# Substitutions in a minibinder against an Actinomycetes DUF4188 domain-containing protein

The target is a DUF4188 domain-containing protein from Actinomycetes.

Target sequence: MRTTDFSAVPLAGQANAMFVGATRYAGLGSILLLSRRFFRMVKQMKRMSGYRWHTVYYRFPFTLGTIAFFDDRDALLKFARSKTHRDLMCWITDNGTRHAKAGFIRLYDADPHGYSNGVWRAEDTTMSHIETFTPLSTETAGPPVHRS

Starting binder: DDNPDDKPSEKELRKFVRKLVRLAKKNGFSKETIIFKLEFLKRNSINPKLKKILQEAIEKYRQ

Predicted starting complex, target first:
Amino acid sequence: MRTTDFSAVPLAGQANAMFVGATRYAGLGSILLLSRRFFRMVKQMKRMSGYRWHTVYYRFPFTLGTIAFFDDRDALLKFARSKTHRDLMCWITDNGTRHAKAGFIRLYDADPHGYSNGVWRAEDTTMSHIETFTPLSTETAGPPVHRS
Amino acid sequence: DDNPDDKPSEKELRKFVRKLVRLAKKNGFSKETIIFKLEFLKRNSINPKLKKILQEAIEKYRQ
Repeated sequence: MRTTDFSAVPLAGQANAMFVGATRYAGLGSILLLSRRFFRMVKQMKRMSGYRWHTVYYRFPFTLGTIAFFDDRDALLKFARSKTHRDLMCWITDNGTRHAKAGFIRLYDADPHGYSNGVWRAEDTTMSHIETFTPLSTETAGPPVHRS
Repeated sequence: DDNPDDKPSEKELRKFVRKLVRLAKKNGFSKETIIFKLEFLKRNSINPKLKKILQEAIEKYRQ
């Protein structure tokens, strides 16, 4: 079902803004010193108004990234300007490259429209409808958003 | 498709973990803090071999 109501989906799907970023750290020393600073940043992020969900990924040997979801871009940017996040960024970029060799940050906004049948919160047997909603033929219908 | 040539060998992974623990000890971190750092990397690693090696190191270091 096409909808703008995602209140029943997992927390990440309730968000209207997403942050994706990663840093490739300079070496073992930087990774070793990072963990406390990163942990503090994550703790603050989880306390921010509008925070929904996040995950962290580590790629051997020196890359650590974060995907984080917020209610909207304003909530995300409020976290980005927070002291704890700014302190981490200052440490990372000390003298430009002291602790990081590479990095990126991308911001995304959700399309307000999507699909939910409201049964996502329900038992696994109700999830079978997701397969029946998958278009198996690209030629058979107009956009699913037109029900008239 | 993963590129096999980009995957670190088990030997490289084990060497990395040994160096990390040695460096953590040199920096005066407590046993509990070193285990926390190893668990942090293990939980977030996308490499199953590295997860296993980190778990082995955590178990060995606790003893």

All structures and binding effects here come from prediction, so they are plausible estimates and not measurements.

## Mutant 1: L41I and N44G

Combining L41I and N44G gives a poorer predicted binder than the starting design. Originally, Leu41 in the binder's second helix rests against target Tyr58, while binder Asn44 lies along target Val56 and Tyr57 and hydrogen-bonds to Tyr58, backbone to backbone. The mutant cannot be placed reliably on the target, so its new contacts are unknown, and neither substitution can be blamed alone.

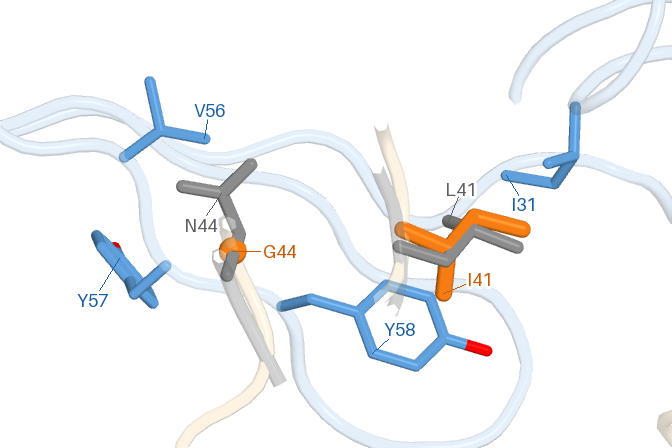
N44G and L41I are shown with old side chains in gray, new ones in orange, and target Ile31, Val56, Tyr57 and Tyr58 in blue. In every panel, a dashed line is a polar contact in that particular model; some don't hold up in repeat predictions, and the text doesn't count them.

## Mutant 2: L41V and I46D

The calculation disfavors L41V with I46D. Binder Val41 still reaches target Tyr58. In the following loop, however, Asp46 only grazes that tyrosine, whereas Ile46 forms a backbone hydrogen bond with it and leans on target Arg59. Some contacts with target Leu32 and Phe60 also disappear. Looser pairing with the target strand is a plausible cause, though the smaller valine may contribute.

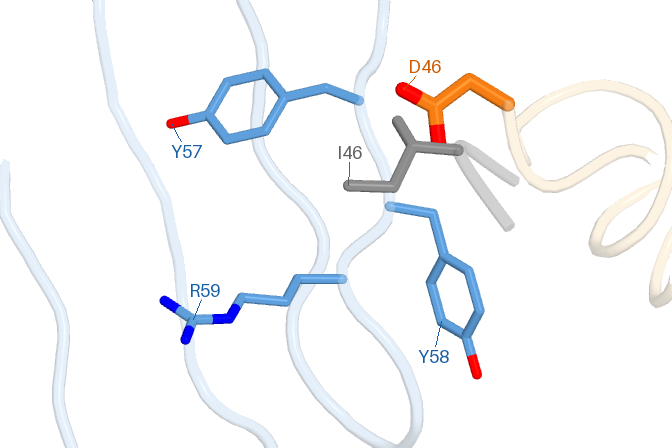
I46D is shown beside target Tyr57, Tyr58 and Arg59.

## Mutant 3: T33E

On its own, T33E makes a poorer predicted binder. Thr33, in the binder's second helix, has no consistent partner, and the glutamate gains a salt bridge to target Arg36. Binder Phe29 also meets that arginine, while binder Asn27 loses its packing against target Leu32. These contacts do not readily explain the setback.

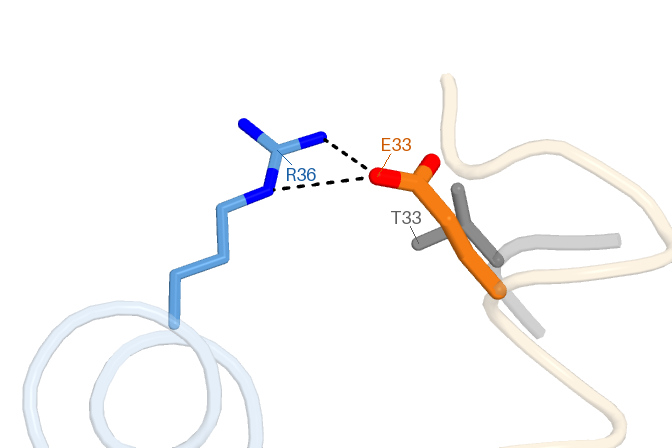
T33E is shown with target Arg36.

## Mutant 4: L41K

L41K is strongly disfavored by the calculation. The binder's leucine offers a nonpolar surface to target Tyr58, and with lysine there is no dependable model of the complex. Presumably a charged group is costly to bury in this hydrophobic part of the interface.

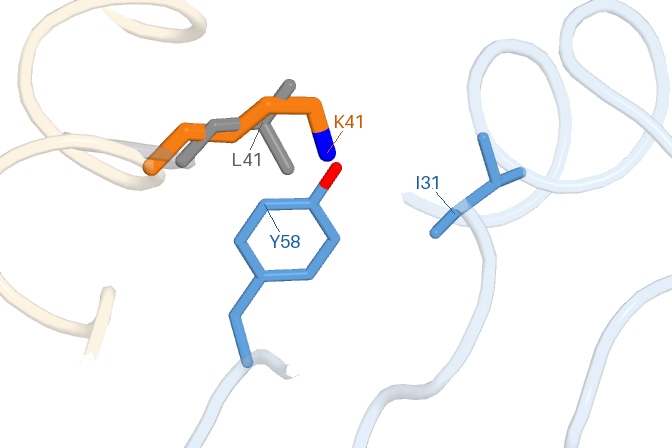
L41K is shown near target Ile31 and Tyr58.

## Mutant 5: L20M and F29V

Together, L20M and F29V yield a poorer predicted binder. Leu20, in the binder's first helix, spans target Leu28 and Leu32, but methionine keeps only Leu28. In the adjoining binder loop, shortening Phe29 to valine removes its contact with target Leu32, and binder Asn27 lets go of it too. The likely cost is uncovering that leucine, with either substitution potentially responsible.

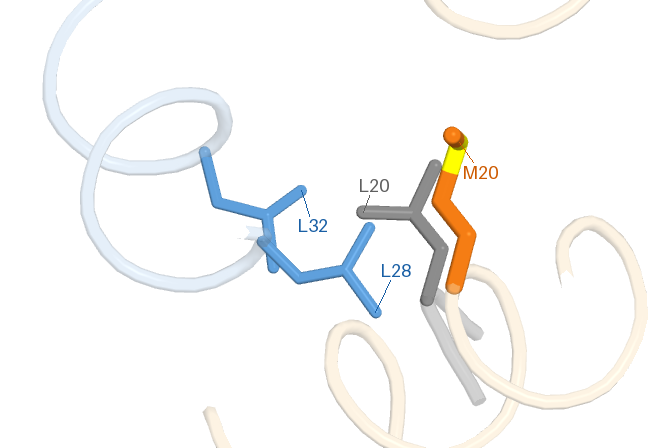
L20M is shown with target Leu28 and Leu32.

## Mutant 6: F16W and I46E

F16W paired with I46E is disfavored by the calculation, so the starting design remains the running best. In the binder's first helix, Trp16 keeps the phenylalanine's contacts with target Leu28, Phe60 and Pro61 and adds Tyr58. Binder Glu46, however, loses the backbone bond to target Tyr58 and the contact with Arg59. The resemblance to I46D suggests that an acid suits this position poorly, although neither is tested alone.

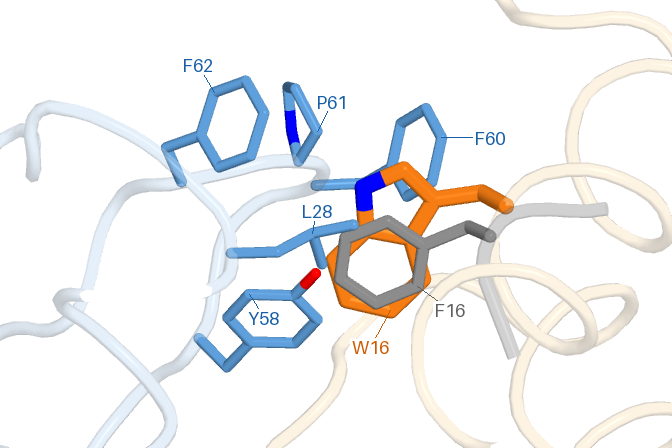
F16W is shown among target Leu28, Tyr58, Phe60, Pro61 and Phe62.

## Mutant 7: S45A

S45A gives a better predicted binder and is carried forward in the new running best. The residue sits in the loop just after the binder's second helix, and serine and alanine alike only brush target Tyr58. Direct contacts therefore do not explain the gain. Alanine may favor a local backbone shape that holds its neighbors, Asn44 and Ile46, against the target strand.

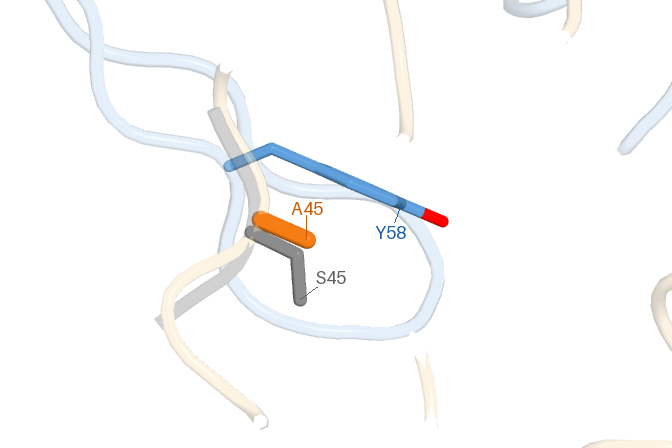
S45A is shown next to target Tyr58.

## Mutant 8: N3S

N3S leaves predicted binding about level with the running best and is not kept. Neither asparagine nor serine makes a lasting target contact from this spot in the binder's N-terminal loop, which fits the neutral outcome.

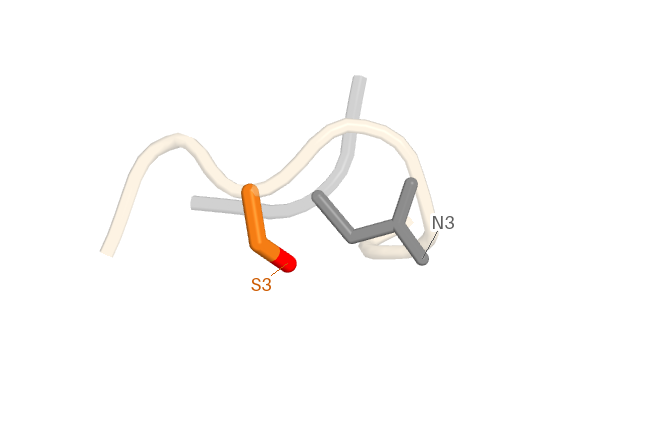
N3S is shown with no target residue near enough to draw.

## Mutant 9: N44I

With N44I, the design is a much poorer predicted binder. Isoleucine retains the contact with target Val56 and adds packing against Tyr58 and Leu64, but binder residues 44 and 46 both lose their backbone hydrogen bonds to target Tyr58. Extra hydrophobic contact apparently cannot make up for removing a small polar residue where the binder's helix meets the target strand.

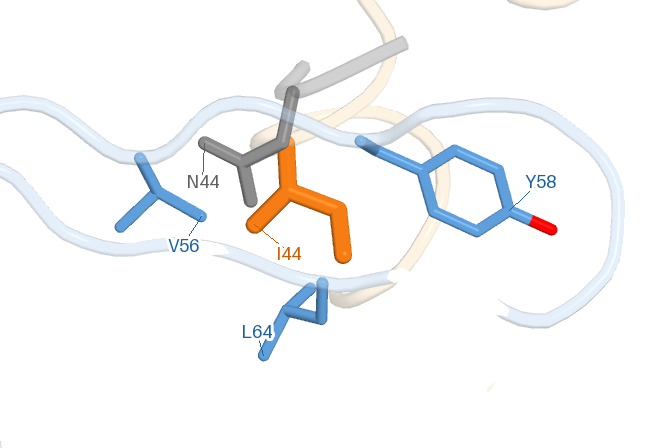
N44I is shown with target Val56, Tyr58 and Leu64.

## Mutant 10: R22K

The calculation is essentially indifferent to R22K, and the running best stands. This position in the binder's first helix has no regular target partner with either side chain, and the exchange preserves the positive charge.

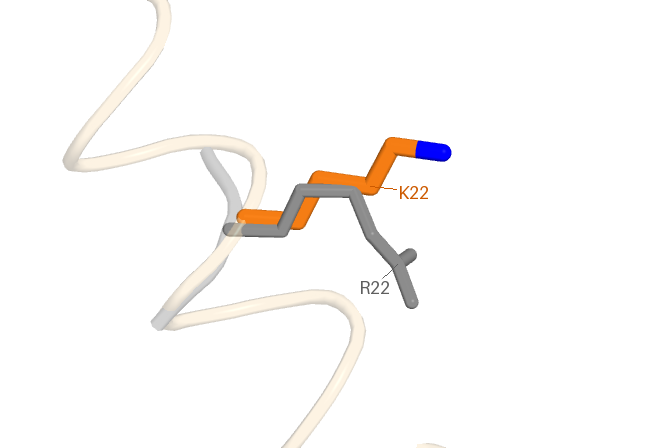
R22K is shown without target residues, as none lies close by.

## Mutant 11: F36Y and F40I

The pair F36Y and F40I is heavily disfavored by the calculation. Both sit in the binder's second helix. In the running best, Phe36 lies against target Ser35 and Phe39, and Phe40 against target Ser35, Phe38 and Leu64. Binder Tyr36 merely skims target Phe39, while Ile40 meets Phe39 in place of its former partners. The phenylalanines seem to fit this largely nonpolar surface closely, but the effects of the added hydroxyl and the missing ring cannot be separated.

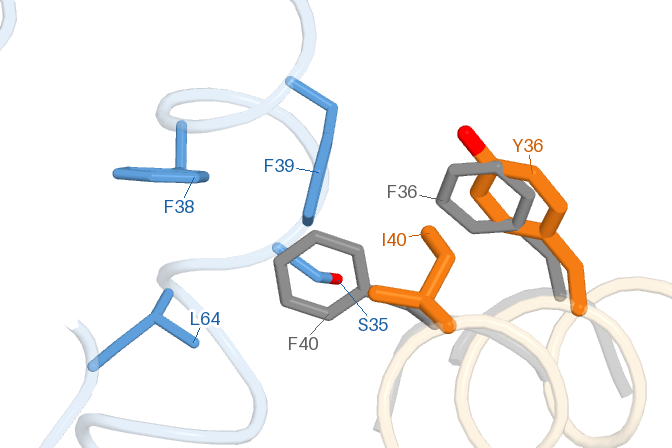
F40I and F36Y are shown facing target Ser35, Phe38, Phe39 and Leu64.

## Mutant 12: K19I and I46Y

A far poorer predicted binder results from K19I with I46Y. Residue 19, in the binder's first helix, contacts target Leu28 before and after. Binder Tyr46 preserves the backbone bond to target Tyr58 but gives up the isoleucine's packing against Arg59. The bulky ring may fit badly, yet this modest contact change does not account well for so large a drop, and K19I may share the blame.

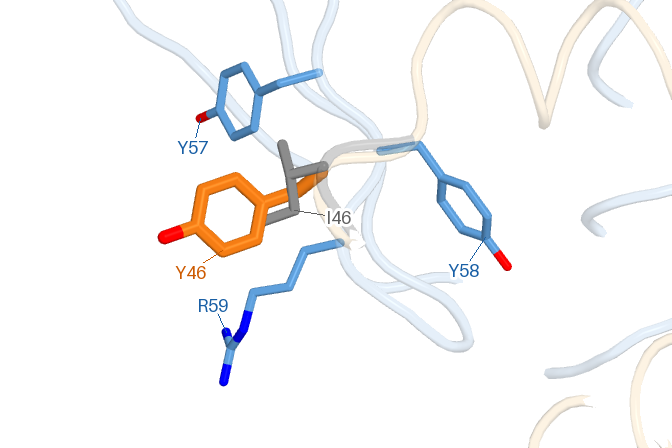
I46Y is shown alongside target Tyr57, Tyr58 and Arg59.

## Mutant 13: D2N and N44T

D2N with N44T makes little difference to predicted binding, and neither is retained. In the running best, binder Asp2 forms a salt bridge from the N-terminal loop to target Arg24, which Asn2 lacks. Binder Thr44 keeps the contact with target Val56 and the backbone bond to Tyr58, and adds Tyr57. Unless opposing effects cancel, the salt bridge is dispensable and threonine is an adequate polar stand-in for asparagine.

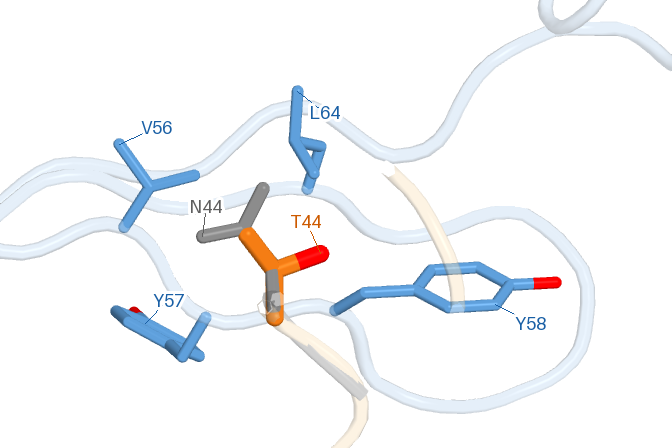
N44T is shown with target Val56, Tyr57, Tyr58 and Leu64.

## Mutant 14: N44V

The calculation strongly disfavors N44V. Binder Val44 keeps target Val56, gains packing against Tyr58 and Leu64, and even preserves the backbone bond, while binder Phe16 loses target Phe62. A broken strand pairing thus cannot explain both this result and N44I. Nor can side-chain branching, since threonine has nearly the same shape as valine. The more consistent inference is that binder position 44 needs a polar group.

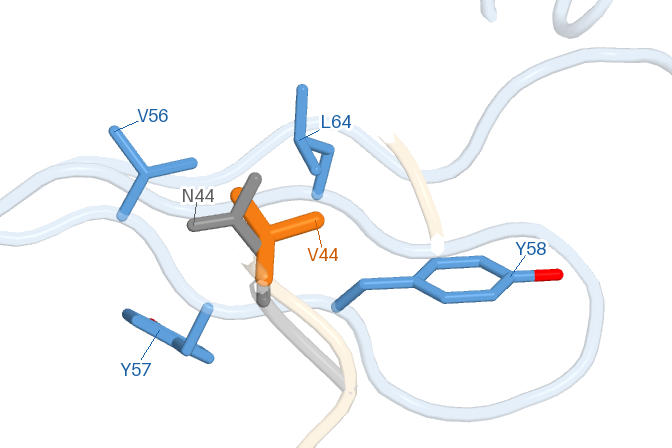
N44V is shown against target Val56, Tyr57, Tyr58 and Leu64.

## Mutant 15: A45G

A45G produces a much poorer predicted binder, so alanine stays. Either residue has only marginal contact with target Tyr58, which points to an effect within the binder. Glycine probably makes this junction too flexible, and alanine's greater helical preference could explain its advantage over both glycine and serine just past the end of a helix.

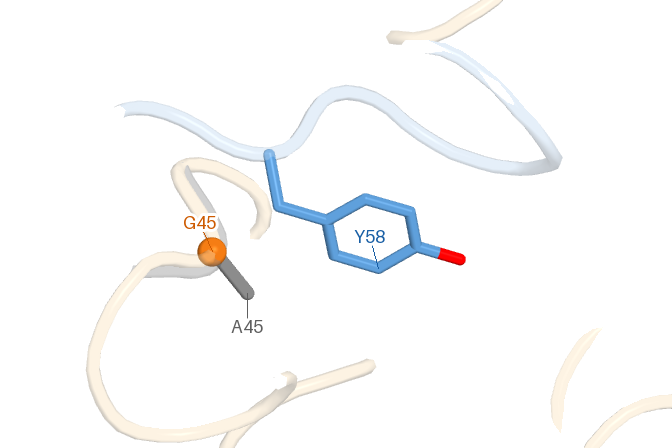
A45G is shown beside target Tyr58.

## Mutant 16: K37L

K37L is sharply disfavored by the calculation. Lys37, in the binder's second helix, lies along target Leu32 and hydrogen-bonds to both that residue's backbone and target Ser35. A leucine side chain can form neither bond and hardly reaches Leu32. Binder Phe36 and Phe40 also lose target Ser35, and binder Leu41 loses target Ile31. The long, amine-tipped lysine appears to hold the binder and target helices in register.

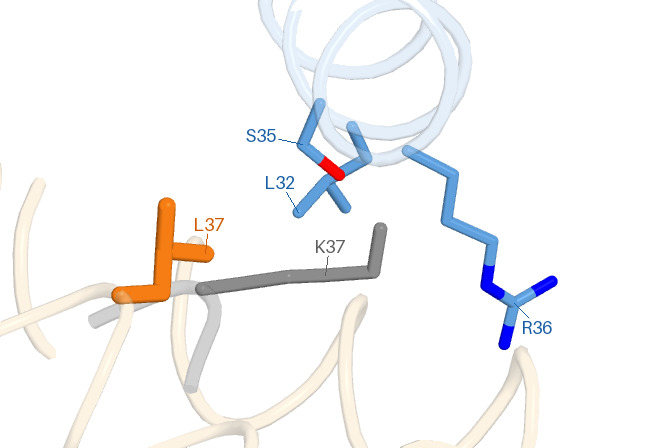
K37L is shown with target Leu32, Ser35 and Arg36.

## Mutant 17: N27M and T33E

N27M combined with T33E is favored by the calculation, and both join S45A in the running best. At the end of the binder's first helix, Asn27 has only a glancing contact with target Leu32, whereas Met27 settles against target Leu33. Binder Glu33 again bridges to target Arg36, where threonine has no stable partner.

Because T33E alone is disfavored in the starting design, it is tempting to credit the methionine's wider hydrophobic coverage. However, N27M is never tested alone and Ala45 is now present, so the gain can be assigned only to the pair.

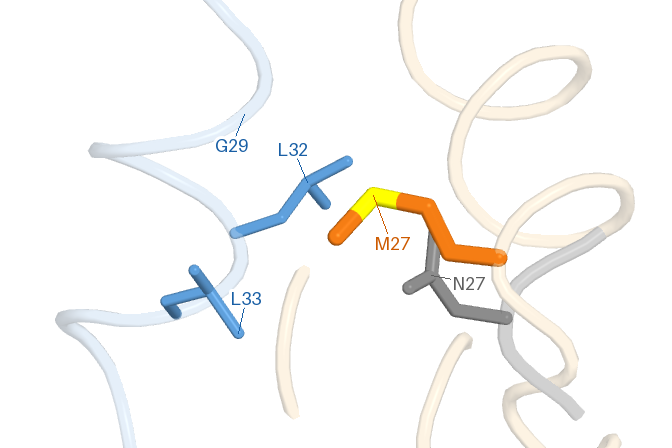
N27M is shown near target Gly29, Leu32 and Leu33.

## Mutant 18: D6Y

D6Y is about neutral in the calculation and is not carried forward. Asp6, in the binder's N-terminal loop, has no persistent target contact, and tyrosine just brushes target Phe60. A ring on this probably mobile segment seems to bury too little surface to matter.

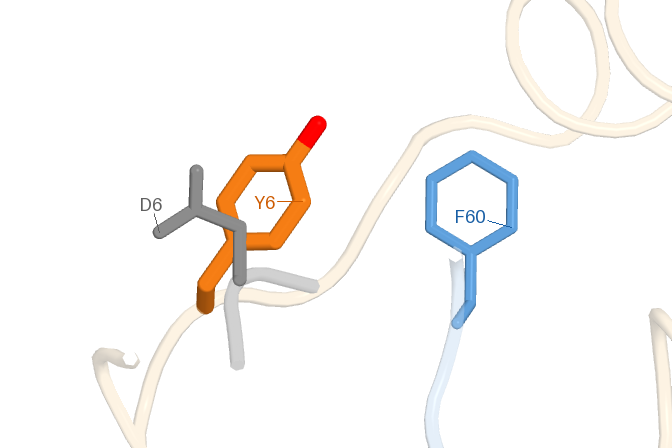
D6Y is shown with target Phe60.

## Mutant 19: L23N and K37V

L23N with K37V is a much poorer predicted binder than the running best. Leu23, in the binder's first helix, covers target Leu28 and Leu32, which the polar asparagine scarcely contacts. Binder Val37 still meets target Leu32 but lacks the lysine's hydrogen bonds, and binder Phe36 and Phe40 again lose target Ser35. The parallel with K37L implicates the missing lysine, though thinner cover over the target leucines may add to the loss.

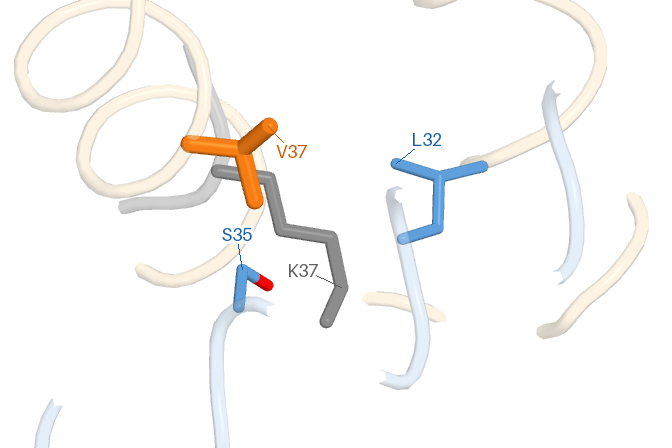
K37V is shown beside target Leu32 and Ser35.

## The final design: N27M, T33E and S45A

The overall best is mutant 17, which carries N27M, T33E and S45A. It is a far better predicted binder than the starting design, and its interface is modelled with confidence.

Final binder: DDNPDDKPSEKELRKFVRKLVRLAKKMGFSKEEIIFKLEFLKRNAINPKLKKILQEAIEKYRQ

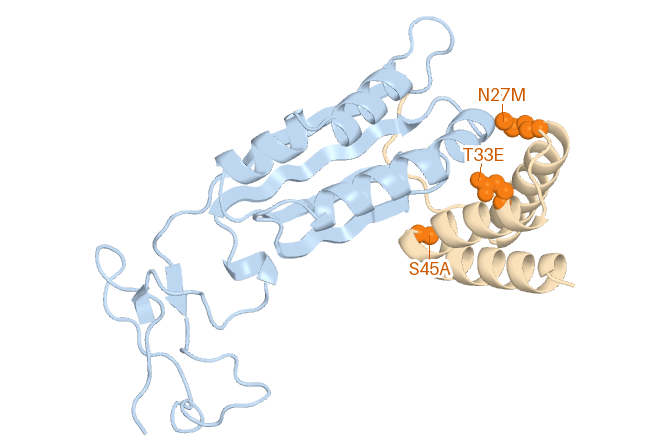
The whole final complex is shown with the target in pale blue, the binder in pale orange, and the side chains changed by N27M, T33E and S45A as orange spheres.

## What this target wants from a binder

The predictions favor broad hydrophobic coverage. Binder Leu20, Leu23, Ala24 and Met27 cover the patch formed by target Leu28, Leu32 and Leu33, while binder Pro8, Leu13, Phe16 and Leu50 gather around target Phe60. In the binder's second helix, phenylalanines at 36 and 40 suit the surface around target Phe38, Phe39 and Leu64, and leucine at 41 suits target Ile31 and Tyr58.

They also favor well-placed polar interactions. Binder Lys37 supplies hydrogen bonds to the target helix, and binder residues 44 and 46 pair with the backbone of target Tyr58. That binder segment does best with a small polar residue at 44 (asparagine, or apparently threonine), alanine at 45 and isoleucine at 46. Binder Glu33, opposite target Arg36, is favored only in the design that also has Met27 and Ala45.

On the binder, the calculations argue against lysine at 41, aliphatic replacements at 37 or 44, and glycine at 45. With less certainty, because these come in paired substitutions, they discourage acids or tyrosine at 46, replacing the phenylalanines at 36 and 40, and reducing the nonpolar cover over target Leu32. The substitutions tried in the binder's N-terminal loop and at position 22 offer no predicted gain.